Engineer: The target is an HTH cro/C1-type domain-containing protein from Actinomycetes: MPEPDDGARHSNLADRLNRLFAVVIPAGRTRPYSNPEVARAVSAEGDVQISPQYLWALRNGSRDNPTLKQIEALAAFFGVPPAYFLSDEKAADIDEQLMLLAAARDADVREIMRRSTTLSRPDRQAILRIMQSLTGDAAKGPETPEH

The starting minibinder is: SRERIRELIAELQAKAEEYLERLKGLVDPSVKGKIEEMAEASKGNPKKLNEFVNYLYDQIEAVEDEATKKEAEIVMSDLGDALIAIKKLRAQL

Predicted complex (target, then binder):
């Protein structure tokens, strides 16, 4: 639990989960998955239950001890190996692939990255993906015929 | 650098307020006052913030109209994302 309002403390799980939300976009649209969408899909696929509240807690770092089955289910949903959540070394290769996908997307994201120079590169990407999702409905309209 | 972080926080706070106003218009109007009280109580209080977010998700689940519930889920996701981003940025100050 971050003491100075989550200052230097961070959760690798939260960071990686947030990057997946920011980068893995549902087919046929530009807006990222919502927590309820992921929760419903994961809960429907297996014998695990994940609520939107629990996803939010994982993503903000207030919960950091999901079961292995929950990790496996989240990994399967996002199309990454479970090792992405469990191993710093294997995550680095996957993070590079995710950053390439993110960098292809939006000039507004680049502007936010410019403002965020004091954050680590993975944290900058995750936050900038979150910022992009906050503007996604506006961007979705003009880009719908793109697919 | 700290000035840039404060600017991003202010932008995210403005977006969070906008999303909260939209969400209040999508859930049961009888709970608007409680939402406002819990939002105020959550400022600077991480335990109260978690309680507030949990409460908002519960209110969204209770929405009967499916189209309205889906819109509320999207708005709530945007609100939650903004709150997470603010938390991470404050950690850099």
């Amino acid at each position: 639990m971050p003491e100075p309002d989550d200052g230097a403390r961070h959760s690798n799980l939260a960071d990686r989960l947030n990057r997946l939300f920011a980068v893995v976009i549902p087919a046929g649209r530009t807006r990222p998955y919502s927590n309820p969408e992921v929760a419903r899909a994961v809960s429907a696929e297996g014998d695990v239950q994940i609520s939107p509240q629990y996803l939010w807690a994982l993503r903000n770092g207030s919960r950091d001890n999901p079961t292995l089955k929950q990790i496996e289910a989240l990994a399967a949903f996002f199309g990454v190996p479970p090792a992405y959540f469990l191993s710093d070394e294997k995550a680095a290769d996957i993070d590079e692939q995710l950053m390439l996908l993110a960098a292809a997307r939006d000039a507004d994201v680049r502007e936010i990255m410019r403002r965020s120079t004091t954050l680590s590169r993975p944290d900058r990407q995750a936050i900038l993906r979150i910022m992009q999702s906050l503007t996604g409905d506006a961007a979705k309209g003009p880009e719908t015929p793109e697919h | 650098s700290r000035e840039r972080i404060r600017e991003l926080i202010a932008e995210l706070q403005a977006k969070a307020e906008e999303y909260l106003e939209r969400l209040k218009g999508l859930v049961d109007p009888s709970v608007k006052g409680k939402i406002e009280e819990m939002a105020e109580a959550s400022k600077g209080n991480p335990k109260k913030l978690n309680e507030f977010v949990n409460y908002l998700y519960d209110q969204i689940e209770a929405v009967e109209d499916e189209a309205t519930k889906k819109e509320a889920e999207i708005v709530m996701s945007d609100l939650g994302d903004a709150l997470i981003a603010i938390k991470k940025l404050r950690a850099q100050l």

Analyst: All structures and outcomes here come from computer prediction rather than measurement.

Engineer: Take the binder swaps I5F, E73Q and A85K. Ile5 has no regular contact, Glu73 rests on target Pro36 and pairs with Arg40, and Ala85 grazes target Ile130. Keep or drop?

Analyst: Drop; predicted binding suffers, and the binder has no reliable placement. Neutral glutamine cannot form the salt bridge, which may matter, but three swaps share the result.

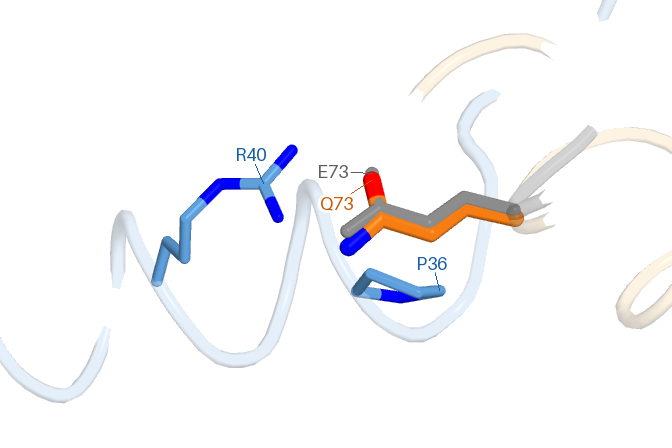
E73Q by Pro36 and Arg40, overlaid on the earlier pose, with the old side chain gray, the new one orange and target residues blue. Dashes in these pictures mark polar contacts in a single prediction; a bond that most other predictions lack is treated as absent in the text.

Engineer: Next, E73I with D81G. Glu73 pairs with target Arg40, while Asp81 pairs with target Arg59 and hydrogen-bonds to Ser133. Is this a stronger predicted binder?

Analyst: No, far weaker, with no dependable pose. Removing both acids that meet these arginines is a plausible cause.

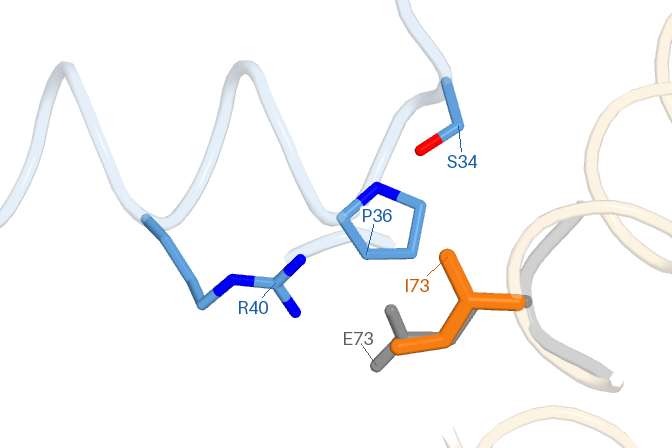
E73I overlaid on the earlier pose, by target Ser34, Pro36 and Arg40.

Engineer: E73Y alone replaces that same partner of target Pro36 and Arg40. My colleague expects poorer binding. Do the predictions agree?

Analyst: Yes, much poorer, and the placement is uncertain. Tyrosine is bulky and uncharged. Like glutamine and isoleucine, it offers Arg40 no negative charge, suggesting this position needs one.

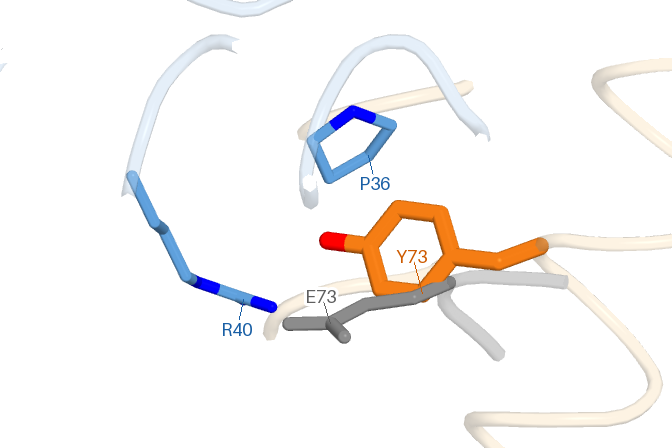
E73Y with target Pro36 and Arg40.

Engineer: Now I74T, D78W and L83W. Ile74 leans on target Arg31, Asp78 brushes target Ser133 and Leu134, and Leu83 sits against target Trp56. Does the modelled grip tighten?

Analyst: Seemingly not; it loosens, and no clear pose emerges. Two tryptophans might crowd the interface, and threonine offers less hydrophobic surface, but I cannot separate their effects.

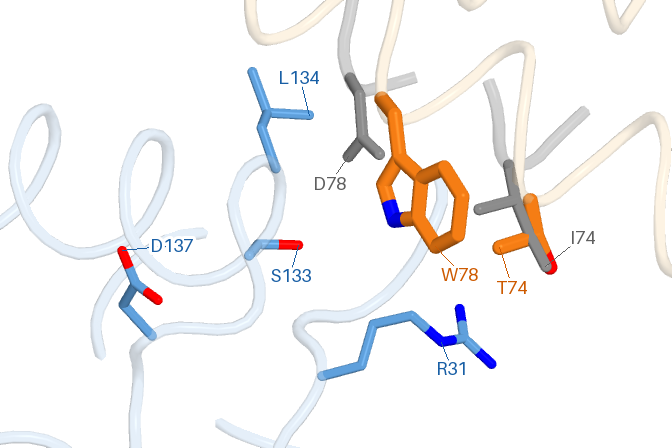
D78W and I74T with target Arg31, Ser133, Leu134 and Asp137.

Engineer: Consider Y57H, I74V and K87R. On the target, Tyr57 hydrogen-bonds to Asn35 and covers Pro36, Pro52 and Gln53; Ile74 meets Arg31; and Lys87 bonds to Asn60's backbone. Is predicted binding enhanced?

Analyst: No, greatly reduced, with no trustworthy placement. Histidine may be too short to reproduce tyrosine's hydrogen bond and broad packing, though either companion swap could contribute.

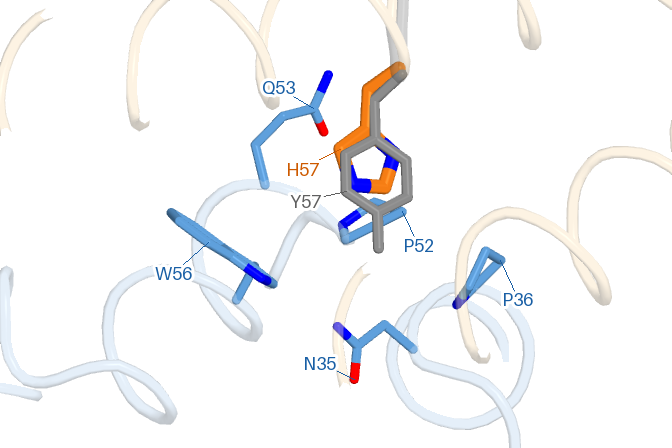
Y57H overlaid on the earlier pose, among target Asn35, Pro36, Pro52, Gln53 and Trp56.

Engineer: Binder Ile84 nestles against target Trp56, Arg59 and Asn60. Tighter or looser predicted binding after I84L?

Analyst: Much tighter, so this becomes the current lead. The pose shifts, yet leucine touches the same three residues. It branches farther from the backbone than isoleucine and favors helices more, so it may seat better there.

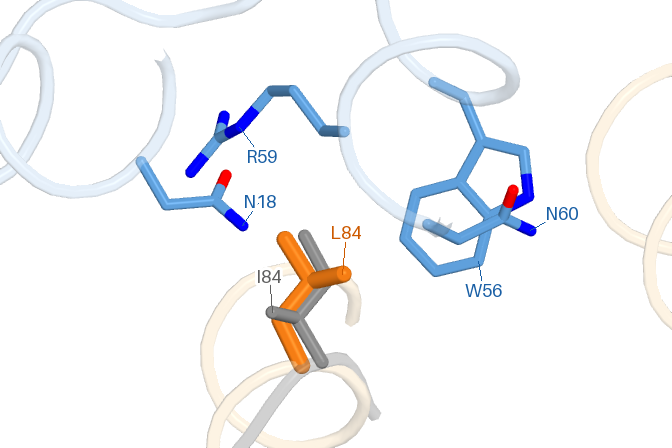
I84L with target Asn18, Trp56, Arg59 and Asn60, the old binder overlaid on the new pose.

Engineer: On that lead, L83K replaces a leucine lying against target Trp56. Would you keep it?

Analyst: Drop it; predicted binding falls sharply and the pose becomes unreliable. A charged, flexible lysine is probably a poor substitute for hydrophobic packing against the tryptophan ring.

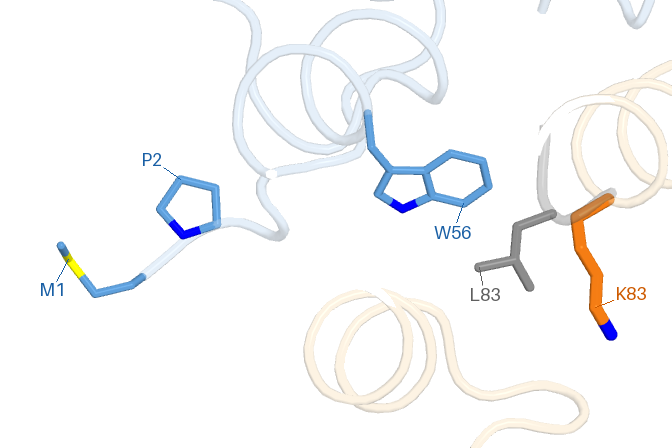
L83K with target Met1, Pro2 and Trp56.

Engineer: Now G80V, D81N and L83K together. Gly80 skims target Trp56, Asp81 pairs with target Arg59, and Leu83 presses on Trp56. Is predicted binding stronger than the current lead's?

Analyst: No, far weaker, with no settled placement. L83K alone already costs heavily, so this says little about the other two.

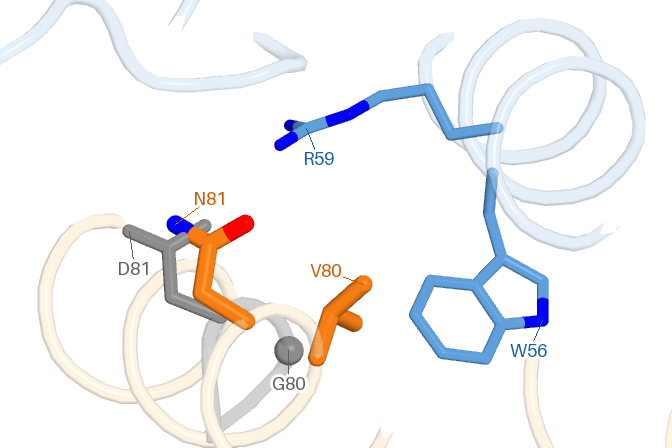
D81N and G80V overlaid on the earlier pose, by target Trp56 and Arg59.

Engineer: G80V alone enlarges the glycine that just reaches target Trp56. My colleague expects poorer binding. Is that the prediction?

Analyst: Yes, markedly poorer, without a credible pose. Glycine has no side chain, and the surroundings in this lead may leave too little room for a branched one.

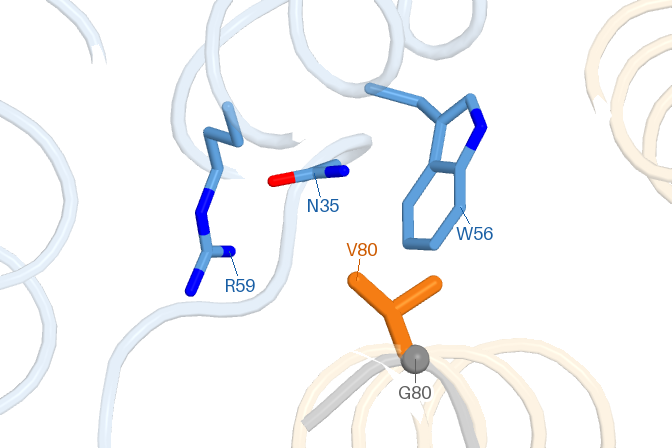
G80V overlaid on the earlier pose, by target Asn35, Trp56 and Arg59.

Engineer: Pair G80V with D81N, changing both the glycine near target Trp56 and the acid paired with Arg59. Does the modelled binder hold on more tightly than the current lead?

Analyst: Seemingly not; its grip loosens greatly and its placement stays uncertain. Asparagine, similar in size to aspartate, apparently does not relieve whatever valine disturbs.

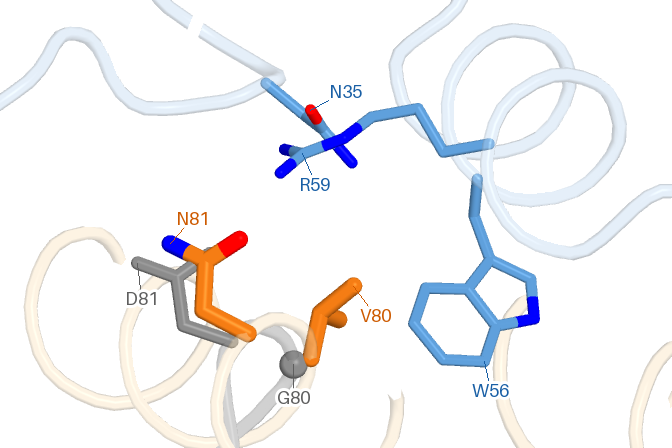
D81N and G80V overlaid on the earlier pose, by target Asn35, Trp56 and Arg59.

Engineer: Binder Lys15 has no lasting contact with the target. Does K15I enhance predicted binding?

Analyst: No, it reduces it. Isoleucine makes no lasting contact either, but the pose moves. Binder Lys88 loses its salt bridge to target Asp15, and binder Lys70 approaches the likewise positive target Arg40. Those indirect charge effects may explain the decline.

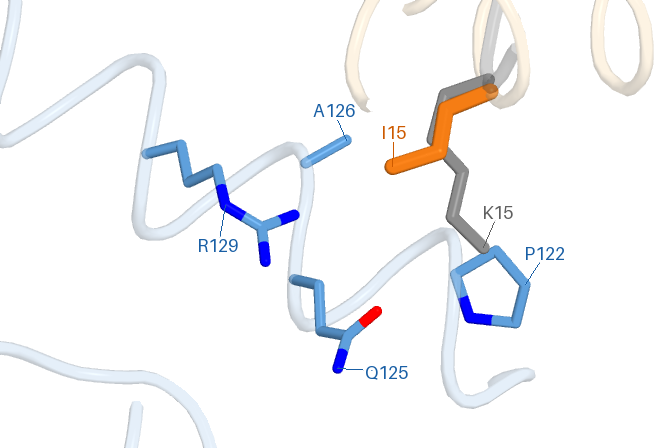
K15I with target Pro122, Gln125, Ala126 and Arg129, the old binder overlaid on the new pose.

Engineer: Ser1 grazes target Glu146, and Leu89 rests on target Ile130. Tighter or looser predicted binding after S1N and L89I?

Analyst: Looser, so the I84L design remains the current lead. The pose shifts and neither new residue keeps a stable contact, but that does not establish which swap matters, or why.

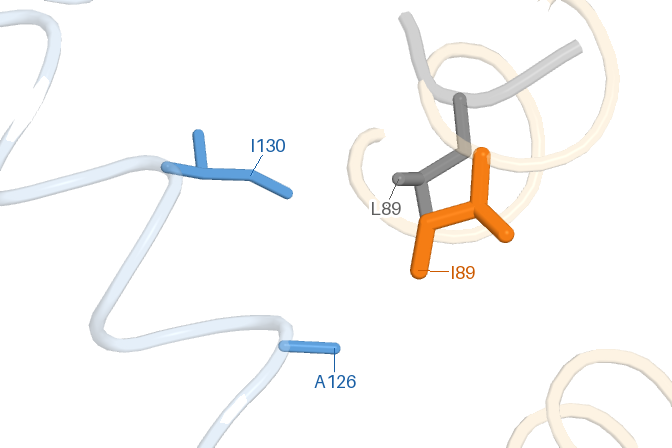
L89I with target Ala126 and Ile130.

Engineer: Take F52L, G80V and D81N. Phe52 has no regular target contact, Gly80 skims target Trp56, and Asp81 pairs with target Arg59. Keep or drop?

Analyst: Keep all three; predicted binding improves, making this the current lead. In a shifted pose, Val80 sits against Trp56 and Asn81 hydrogen-bonds to Arg59, although binder Asn50 loses its bond to target Ser62.

The same pair fares badly without F52L, so that swap makes the difference in this combination. Leu52 has no regular target contact either; perhaps its smaller size lets the binder's helices repack and accommodate valine.

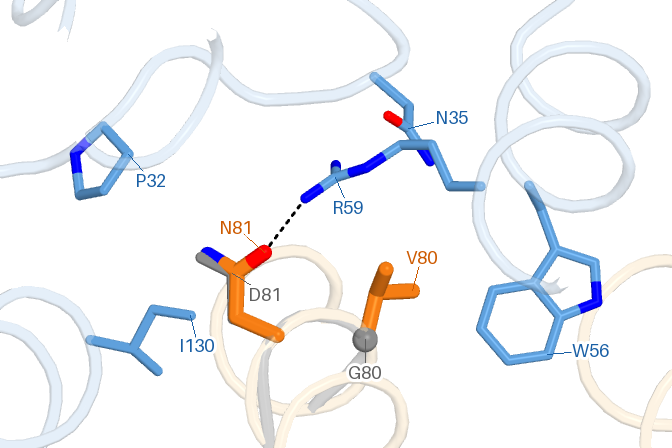
D81N and G80V with target Pro32, Asn35, Trp56, Arg59 and Ile130, the old binder overlaid on the new pose.

Engineer: Now P46S and L89R. Pro46 makes no persistent contact, and Leu89 now lies against target Ile127. Is this design a stronger predicted binder than the current lead?

Analyst: Yes, stronger, and both swaps carry forward. The contacts do not explain it: neither new residue holds the target steadily, and as the pose shifts, binder Asp78 loses a salt bridge to target Arg31.

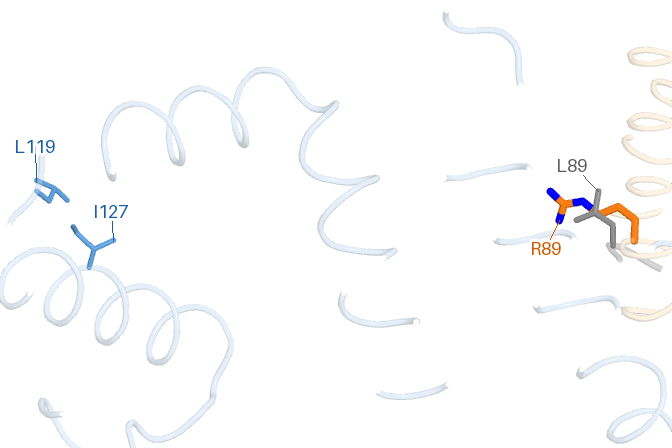
L89R with target Leu119 and Ile127.

Engineer: For L83F with L84Q, both old leucines touch target Trp56, and Leu84 also meets Arg59 and Asn60. My colleague expects poorer binding. Do the predictions agree?

Analyst: Yes, far poorer. Phe83 only brushes Trp56, while Gln84 still lies against it and bonds to Arg59's backbone. Binder Lys87 gains a bond to target Asn60's backbone, but three binder-to-target contacts disappear: Leu49 with Trp56, Ser77 with Ser34, and Asn81 with Arg59. The new hydrogen bonds apparently cannot compensate for the disrupted fit.

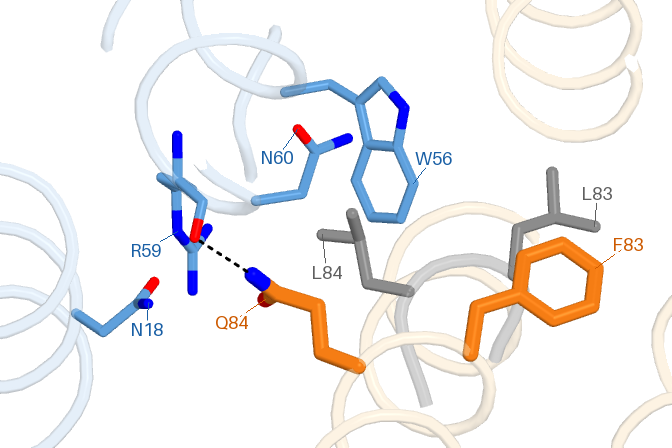
L84Q and L83F with target Asn18, Trp56, Arg59 and Asn60.

Engineer: Consider I74F and K87A. Ile74 leans on target Arg31, and Lys87 on target Asn60. Does the modelled grip tighten?

Analyst: Seemingly not; it slackens greatly, leaving no convincing pose. Phenylalanine may be too bulky, or alanine too short to reach Asn60; either could be responsible.

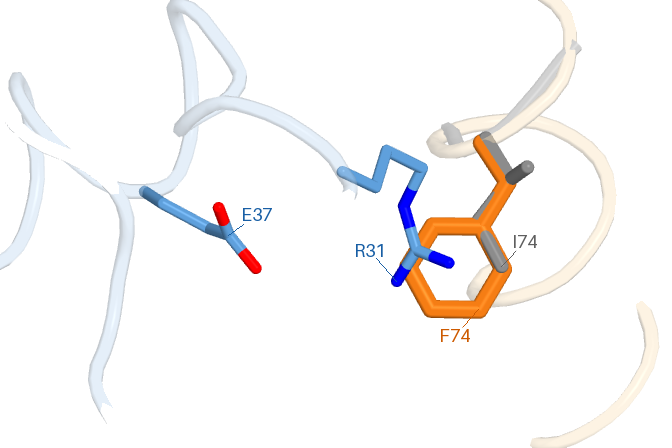
I74F overlaid on the earlier pose, by target Arg31 and Glu37.

Engineer: Which design comes out best overall?

Analyst: The one carrying P46S, F52L, G80V, D81N, I84L and L89R. It is predicted to bind far better than the start, with a confidently modelled interface: SRERIRELIAELQAKAEEYLERLKGLVDPSVKGKIEEMAEASKGNSKKLNELVNYLYDQIEAVEDEATKKEAEIVMSDLVNALLAIKKRRAQL

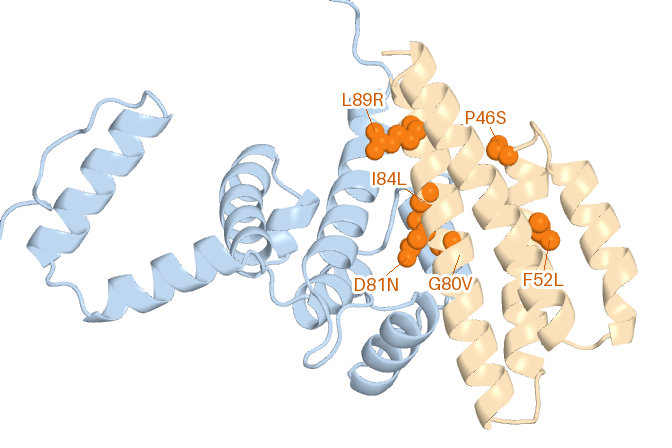
The whole final complex, with the target pale blue, the binder pale orange and side chains that differ from the start as orange spheres.

Engineer: What does this target want from a binder?

Analyst: The predictions favor aliphatic side chains from the third and fourth helices around target Trp56: Leu49, Val53, Val80, Leu83 and Leu84. Leucine is preferred to isoleucine at 84, and valine at 80 helps only in a design that also carries Leu52.

Polar contacts surround that patch. Binder Glu73 supplies a negative charge for target Arg40, whereas neutral Asn81 suffices for target Arg59 in this combination. Binder Tyr57 bonds to target Asn35 and covers Pro36, Pro52 and Gln53. Binder Asn50 bonds to target Trp56 and Asn60, and binder Asp58 to target Gln53, though neither is varied. Binder Ile74, Ser77 and Lys87 rest on target Arg31, Ser34 and Asn60, respectively.

The predictions argue against losing the acid at 73, putting lysine at 83, or enlarging 80 on its own. Designs that change Tyr57, Ile74 or Lys87, or put aromatic rings at 83, also fare poorly, though always with several swaps at once.